# Mutations in an antibody Fv modelled against UPF0297 protein CLH_1126

The target is UPF0297 protein CLH_1126 from Clostridium botulinum.

Target sequence: MSKNIEHTMQFDLNKTKEALTKAILTEVYDSLQQKGYNPINQLVGYLISGDPTYITNYNGARALVRKLERDEILEEVIKSYLEIK

Starting Fv, numbered sequentially along each chain: VH: QITLKESGPTLVKPTQTLTLTCTVSGFSLTEYSVHWIRQPPGKALEWLGVIYSDDDKDYNAAFMSRLTITKDNSKNQVVLTMNNMDPVDTATYYCARFSESALADDYWGQGTLVTVSS VL: DIQMTQSPSSLSASVGDRVTITCKASQDIYNVLAWYQQKPGKAPKLLIYDASKLHTGVPDRFSGSGYGTDFTFTISSLQPEDIATYFCQQVFRDPFTFGQGTKLEIK

The two are predicted to dock like this:
């Protein structure tokens, strides 16, 4: 019973992390695009280097992306690409 | 000790330009962003804009045609300039340090009341 | 713009009471919400960030909860020094909008 409750809580927490990560990446993507960058190039540069200056300040995108750890972002992207739930 | 203090005129005539200076101490403007926020009497707080640690800026669209935020890192000063003031712009004006790790304004100035009237 | 609706607009309670203030966002802001305290004649003070995390030096009688659009701020046992106006702010999408505030008084 307690392990089943813990699995349910972990599953719910994972969906919450997934939703927040997607929301933040979407906001950051849109802000980069509005400023005339190639958003994928900038996001990749940020993920590889850890340098937040790849991400525009516009609309608060830089502060927002830093709410996520880079390894958490990569985890969600890999899961999404591989279609792992 | 982290402090911010707003200074400038407390009375401005309609159509004039408001200039407020925020003087900071206890942190570097090259490491933290500063927000400008105002509160009209009896109304909610309104976010006006931000100047980032790298001198980039972002403004609330409702004010961006009249608003300029600048800073001098060596003087620990952030300056708000707002053109074409109107009586509806009467408010207490605050500067605040923005913490990116908290996504919140973690230290505020005491505020300065600016009245716009003839 | 994301609207933040706070309730109640004013509240009167006794020392030792549990006090609850709510804040509702017009759109999903996930957990990107802060709570502030402003005493009369003083600067606002950050209490809670990320909806539920206490800022440094904030007493543990203050707490916050919520995710998405509905958020709650609680004082577990009201103290005389807690007389203030309390407000929430969403920091997910600019303009970073505030609730209208809740004025808390002690009976």
């Amino acid at each position: 019973m307690s392990k089943n409750i813990e699995h349910t809580m972990q599953f719910d927490l994972n969906k919450t992390k997934e939703a927040l990560t997607k929301a933040i990446l979407t906001e950051v993507y849109d802000s980069l695009q509005q400023k005339g960058y190639n958003p994928i190039n900038q996001l990749v540069g940020y993920l590889i280097s850890g340098d937040p200056t790849y991400i525009t300040n516009y609309n608060g995108a830089r502060a927002l992306v830093r709410k996520l750890e880079r390894d958490e972002i990569l985890e969600e992207v890999i899961k999404s690409y591989l279609e792992i739930k | 000790q982290i402090t911010l203090k707003e200074s400038g005129p407390t009375l401005v005539k309609p159509t004039q330009t408001l200039t407020l200076t925020c003087t900071v101490s206890g942190f570097s403007l090259t490491e933290y962003s500063v927000h400008w926020i105002r509160q009209p009497p009896g109304k909610a707080l309104e976010w006006l804009g931000v100047i980032y640690s790298d001198d980039d800026k972002d403004y609330n669209a409702a004010f961006m045609s009249r608003l300029t935020i600048t800073k001098d890192n060596s003087k620990n000063q952030v300056v708000l300039t707002m053109n074409n003031m109107d009586p509806v712009d009467t408010a207490t004006y605050y500067c605040a340090r923005f913490s990116e790790s908290a996504l919140a304004d973690d230290y505020w100035g005491q505020g300065t009341l600016v009245t716009v009237s003839s | 713009d994301i609207q933040m609706t706070q309730s109640p607009s004013s509240l009167s309670a006794s020392v030792g009471d549990r006090v609850t203030i709510t804040c509702k966002a017009s759109q999903d802001i996930y957990n990107v919400l802060a709570w502030y305290q402003q005493k009369p004649g003083k600067a606002p003070k950050l209490l809670i960030y990320d909806a539920s995390k206490l800022h440094t030096g904030v007493p543990d009688r203050f707490s916050g909860s919520g995710y998405g659009t509905d958020f709650t701020f609680t004082i577990s046992s009201l103290q005389p020094e807690d007389i203030a106006t309390y407000f929430c702010q969403q920091v997910f999408r600019d303009p970073f909008t505030f609730g209208q505030g809740t004025k808390l008084e002690i009976k």

Nothing here has been assayed: all structures and effects on binding are computed predictions.

1. The first mutant carries VH E100N in CDR-H3, where the glutamate lies against target A63 and forms a salt bridge with target R66. Predicted affinity decreases sharply, and the starting Fv remains the working design. The mutant cannot be placed reliably on the target, so its contacts are unknown. Loss of the charge pair is a plausible cause.

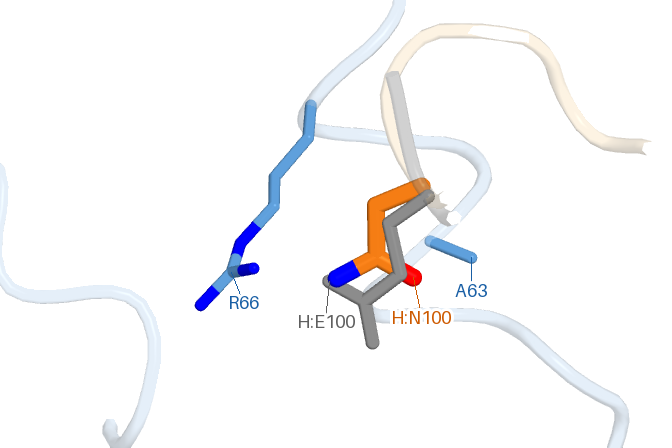
VH E100N beside target A63 and R66, with the old side chain gray, the new one orange and target residues blue. Here and below, any dashes link polar atoms that lie close in one sampled model; the text counts only contacts that most of the models share.

2. VH Y52S and VH D58E are combined in CDR-H2. The tyrosine rests on target N57 and hydrogen-bonds to its backbone, while the aspartate bonds to the backbone of target N59. The pair is predicted to be highly damaging and is dropped. No dependable binding geometry emerges. Removing the ring or lengthening the acid could each disturb these bonds, but their effects cannot be separated.

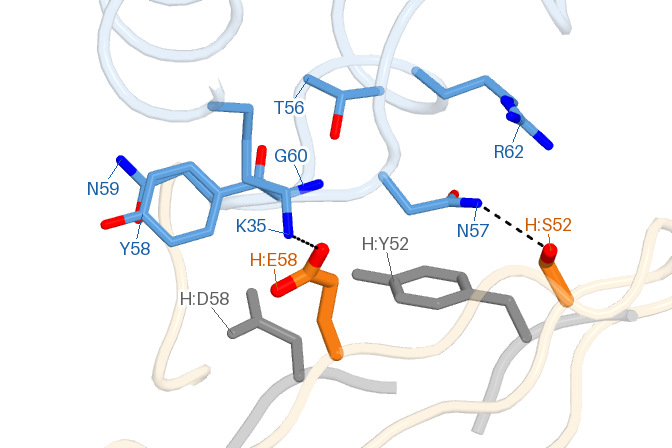
VH Y52S and D58E with the target segment T56 to G60, plus K35 and R62.

3. VL F92I replaces a CDR-L3 phenylalanine that sits against target A23, E27 and L64. The mutant underperforms severely in silico and is discarded. Its position on the target is uncertain, but a shorter, branched side chain probably cannot span these helical residues as the ring does.

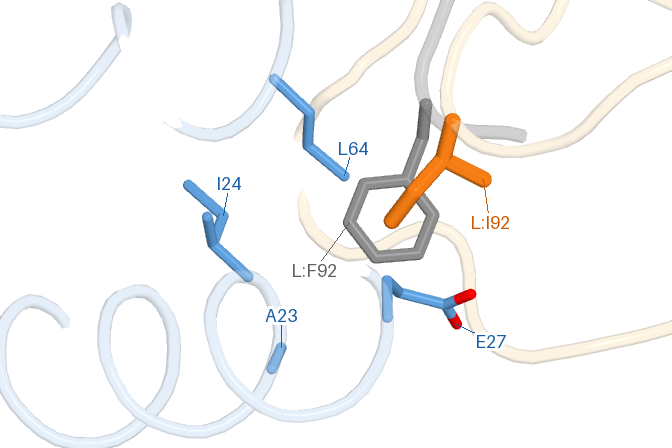
VL F92I with target A23, I24, E27 and L64.

4. VL D94M changes a CDR-L3 aspartate that contacts N59 in a target loop. Predicted affinity increases substantially, and this mutant becomes the working design. Methionine touches the same residue, so the contacts alone do not explain the gain. It may spare the cost of partly burying a negative charge that has no salt-bridge partner on the target.

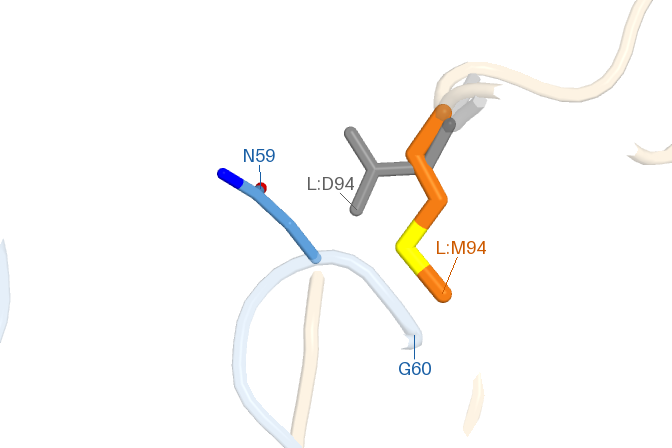
VL D94M with target N59 and G60.

5. VL F96Y adds a hydroxyl to a CDR-L3 ring that has no persistent contact with the target. The mutation is predicted to improve binding slightly and is kept. Tyrosine just reaches target G60, which may extend the interface a little.

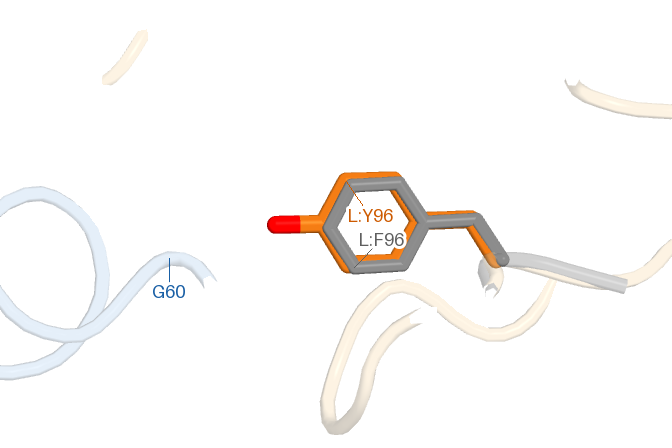
VL F96Y with target G60.

6. VH D58S shortens the aspartate that now lies against target Y58 as well as bonding to the target N59 backbone. It is predicted to impair binding and is not retained. Serine only grazes target N57, Y58 and N59, and is probably too short to keep the hydrogen bond.

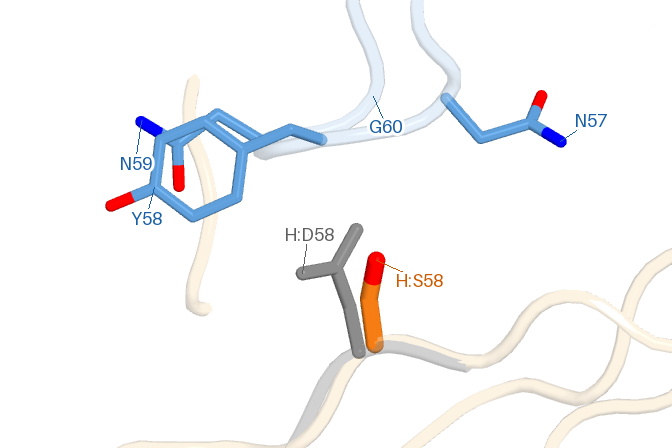
VH D58S with target N57, Y58, N59 and G60.

7. VL F92V substitutes valine for the ring contacting target A23, E27 and L64. This is predicted to destabilize the complex greatly, so phenylalanine stays. Valine loses target A23 and scarcely reaches the other two. VL Y30 gains a hydrogen bond to target E27, but VH L103 loses target K67 and VL Y67 loses its bond to the target T16 backbone. As with isoleucine, the missing ring surface is the likely cause.

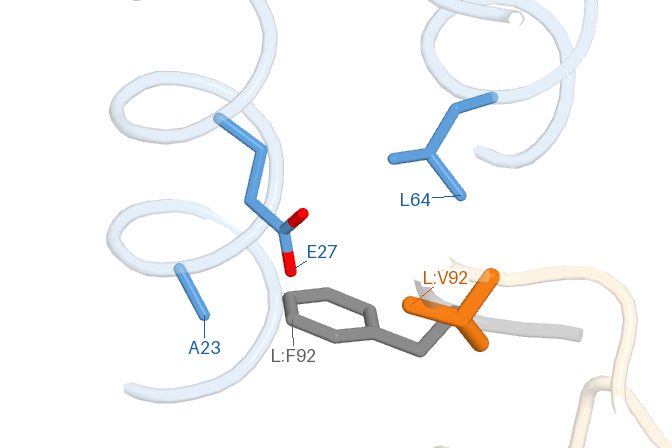
VL F92V with target A23, E27 and L64.

8. VL D50Y replaces a CDR-L2 aspartate that is salt-bridged to target K67. Predicted affinity decreases slightly, leaving the working design unchanged. Tyrosine leans on the lysine instead, and VH D56 gains a hydrogen bond to target N57. These contacts may partly offset the lost charge pair.

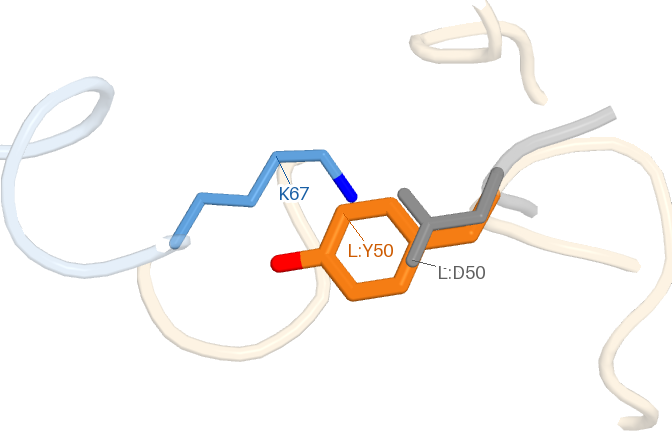
VL D50Y with target K67.

9. This mutant pairs VL N31D with VL M94I. The CDR-L1 asparagine lightly contacts target L20 and K67, and the methionine rests on target N59. Predicted affinity is essentially unchanged, and neither mutation is adopted. VL D31 forms a salt bridge with target K67, while VL I94 keeps the methionine's contact. VH D56 pairs with target K35 and VH F98 meets target A63, but VH D58 loses target Y58. Gains and losses may cancel.

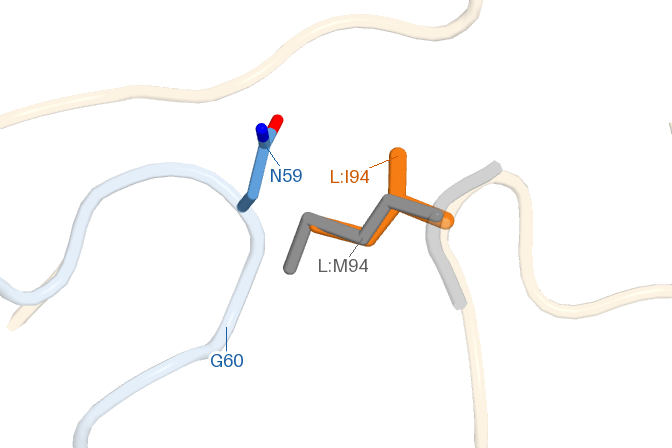
VL M94I with target N59 and G60.

10. VH D56Q and VL N31Y alter two marginal contacts, the first with target N57 and the second with target L20 and K67. The pair is predicted to be tolerated without benefit and is set aside. Glutamine lies against target Y58, and tyrosine against target L20. Target K67 gains a backbone hydrogen bond with VH S101 but loses VL V32, suggesting an exchange of similarly useful contacts.

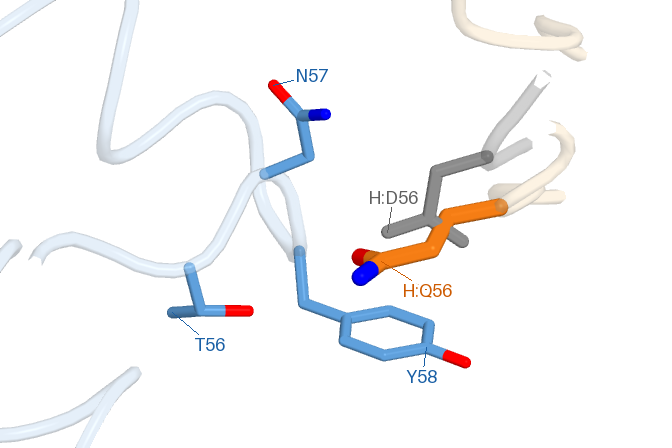
VH D56Q with target T56, N57 and Y58.

11. VH E100D shortens the acid that contacts target A63 and pairs with target R66. The mutant roughly matches the working design in silico, and glutamate stays. Aspartate preserves both interactions, although VL Y67 loses its bond to target T16. Since the similarly sized asparagine fared so poorly, charge appears to matter more than length here.

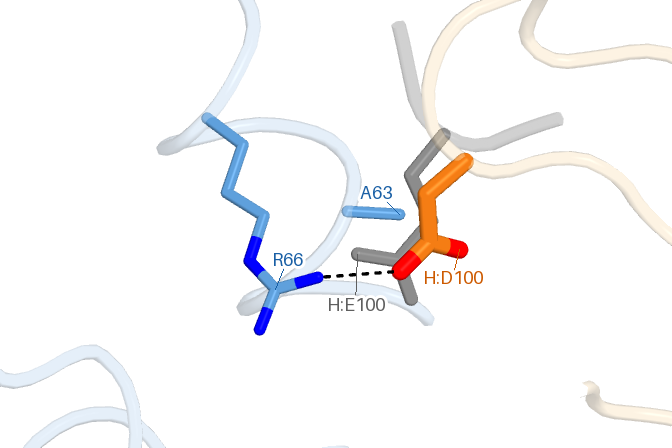
VH E100D with target A63 and R66.

12. VH E100S accompanies the reversion VL M94D, changing the partner of target A63 and R66 and that of target N59, respectively. Predicted affinity decreases, and both are rejected. Serine still touches target A63 and hydrogen-bonds to target R66, while aspartate still touches target N59. VH L103 loses target K67, and VL Y67 its bond to target T16. Mutant 4 suggests that the reversion could explain the decline, so the cost of serine, if any, is unresolved.

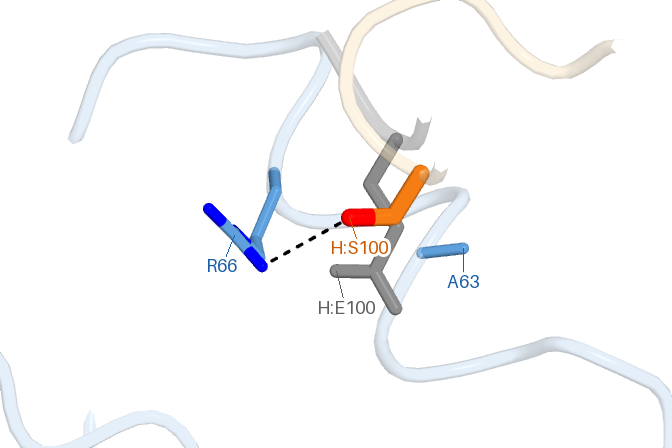
VH E100S with target A63 and R66.

13. VL N31D is combined with VL M94Q. The asparagine skims target L20 and K67, and the methionine contacts target N59. This mutant narrowly outperforms the working design in silico and replaces it. Aspartate forms a salt bridge with target K67, and glutamine stays against target N59. Only VL position 94 differs from mutant 9, hinting that a flexible amide suits this polar loop better than isoleucine. The contribution of VL D31 is not isolated.

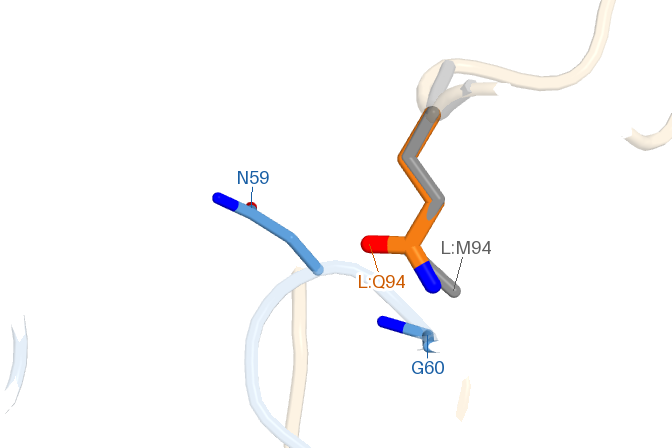
VL M94Q with target N59 and G60.

14. VL V91L enlarges a CDR-L3 residue in faint contact with target L64. It is predicted to be about neutral and is not carried forward. Leucine makes an equally faint contact, which may explain the indifference. Elsewhere, VH D56 settles against target N57 and VH F98 against target A63, while VL Y67 loses its bond to target T16.

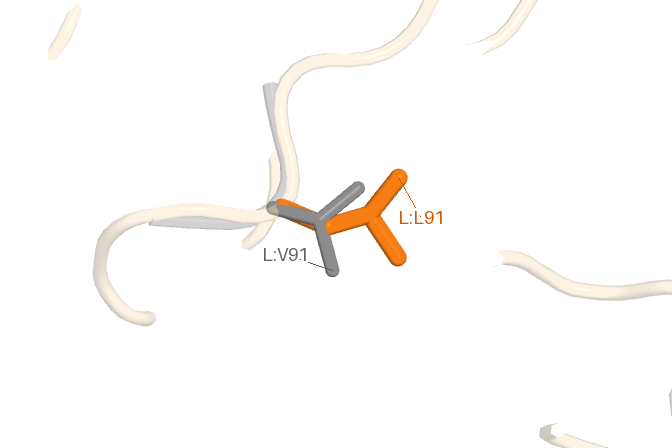
VL V91L, with no target residue near enough to be drawn.

15. VH D58S is made in the updated working design, where the aspartate still engages target Y58 and the target N59 backbone. The mutant underperforms slightly in silico and is dropped. Serine again only brushes the loop, consistent with insufficient reach. VH Y52 also loses a bond to the target G60 backbone, and VL F92 loses target E27. Added packing of VH D56 on target N57 and VL R93 on target E27 may soften the loss.

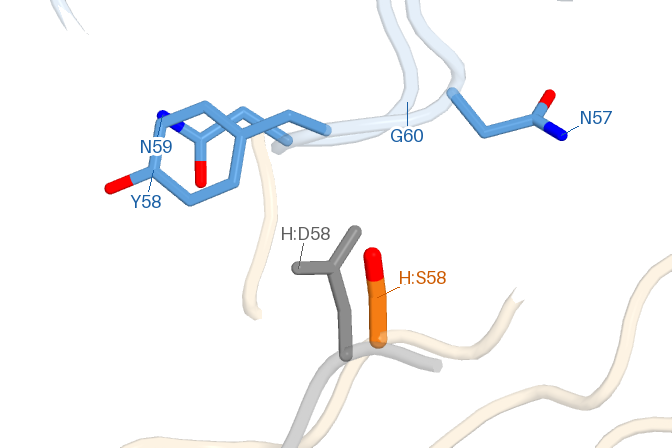
VH D58S beside target N57 to G60.

16. VH D54S replaces a CDR-H2 aspartate that hydrogen-bonds to target N57 and forms a salt bridge with target R62. Predicted affinity holds about steady, and the working design stands. Serine keeps only the hydrogen bond, while VH D56 gains packing and a hydrogen bond with target N57. The salt bridge seems either dispensable or compensated.

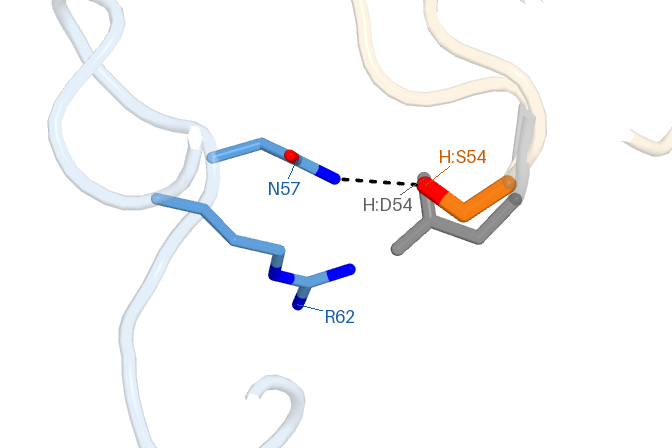
VH D54S with target N57 and R62.

17. VL Y30T exchanges a CDR-L1 ring lying across A19, L20 and A23 of a target helix. The mutation is predicted to be slightly advantageous and joins the working design. Threonine contacts only target L20, and VL Y67 loses its bond to target T16, while VH D56 gains packing and a hydrogen bond with target N57. The local contacts do not explain the gain, though a smaller residue may let the Fv sit better elsewhere.

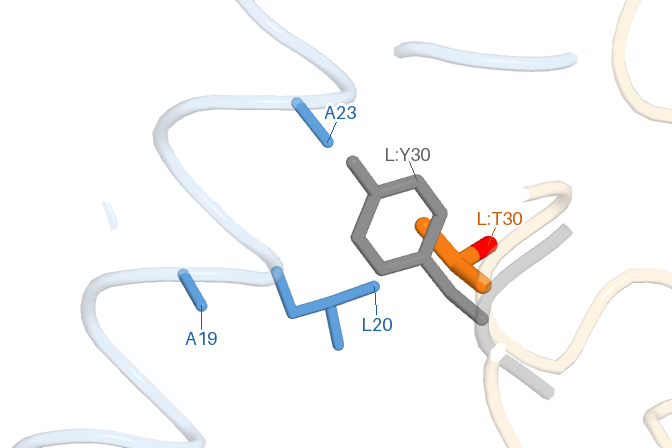
VL Y30T with target A19, L20 and A23.

18. VL T30Y and VL Q94D restore starting residues at positions touching target L20 and N59, respectively. Together they are predicted to impair binding, and neither is kept. Tyrosine regains target A19 and A23, VL Y67 recovers its bond to target T16, and aspartate contacts target N59. However, VH D56 loses its bond to target N57, and VL F92 loses target L64. The returning charge may be responsible, but both mutations could contribute.

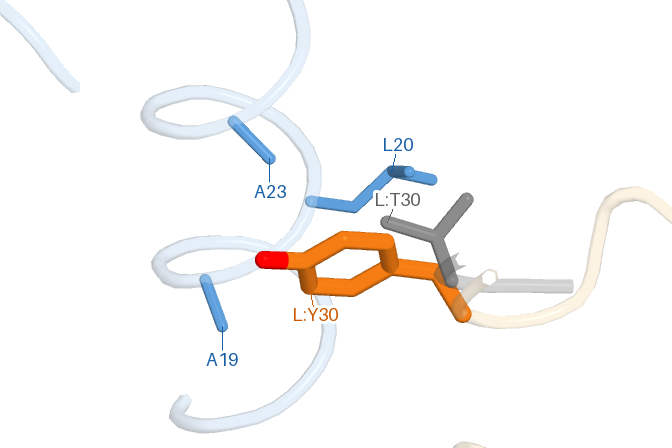
VL T30Y with target A19, L20 and A23.

The best design overall is mutant 17, which carries VL Y30T, N31D, D94Q and F96Y with an unchanged VH. It far outperforms the starting Fv in silico, and its interface is modelled with confidence.

Final Fv: VH: QITLKESGPTLVKPTQTLTLTCTVSGFSLTEYSVHWIRQPPGKALEWLGVIYSDDDKDYNAAFMSRLTITKDNSKNQVVLTMNNMDPVDTATYYCARFSESALADDYWGQGTLVTVSS VL: DIQMTQSPSSLSASVGDRVTITCKASQDITDVLAWYQQKPGKAPKLLIYDASKLHTGVPDRFSGSGYGTDFTFTISSLQPEDIATYFCQQVFRQPYTFGQGTKLEIK

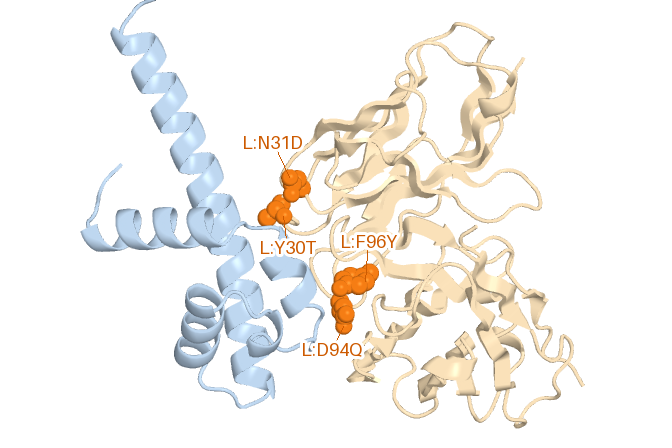
The final complex, with the target pale blue, the binder pale orange and side chains that differ from the start as orange spheres.

Against the target's helices, the predictions favor a broad ring at VL 92 to cover target A23, E27 and L64, and an acid of either length at VH 100 to pair with target R66. Target K67 is met by aspartates at VL 50, a mild preference, and VL 31, whose separate value is unknown. A small threonine is slightly preferred to tyrosine at VL 30, despite touching less of the target.

Along the target loop from N57 to G60, they favor aspartate at VH 58 and, slightly, tyrosine at VL 96. VH Y52 also bonds to this loop's backbone, though it is never mutated alone. The clearest predicted gain comes from an uncharged residue at VL 94: methionine serves, as do isoleucine and glutamine alongside VL D31. The choices to avoid are aspartate at VL 94, smaller branched residues at VL 92, asparagine at VH 100, serine at VH 58, and the combination of VH Y52S and D58E.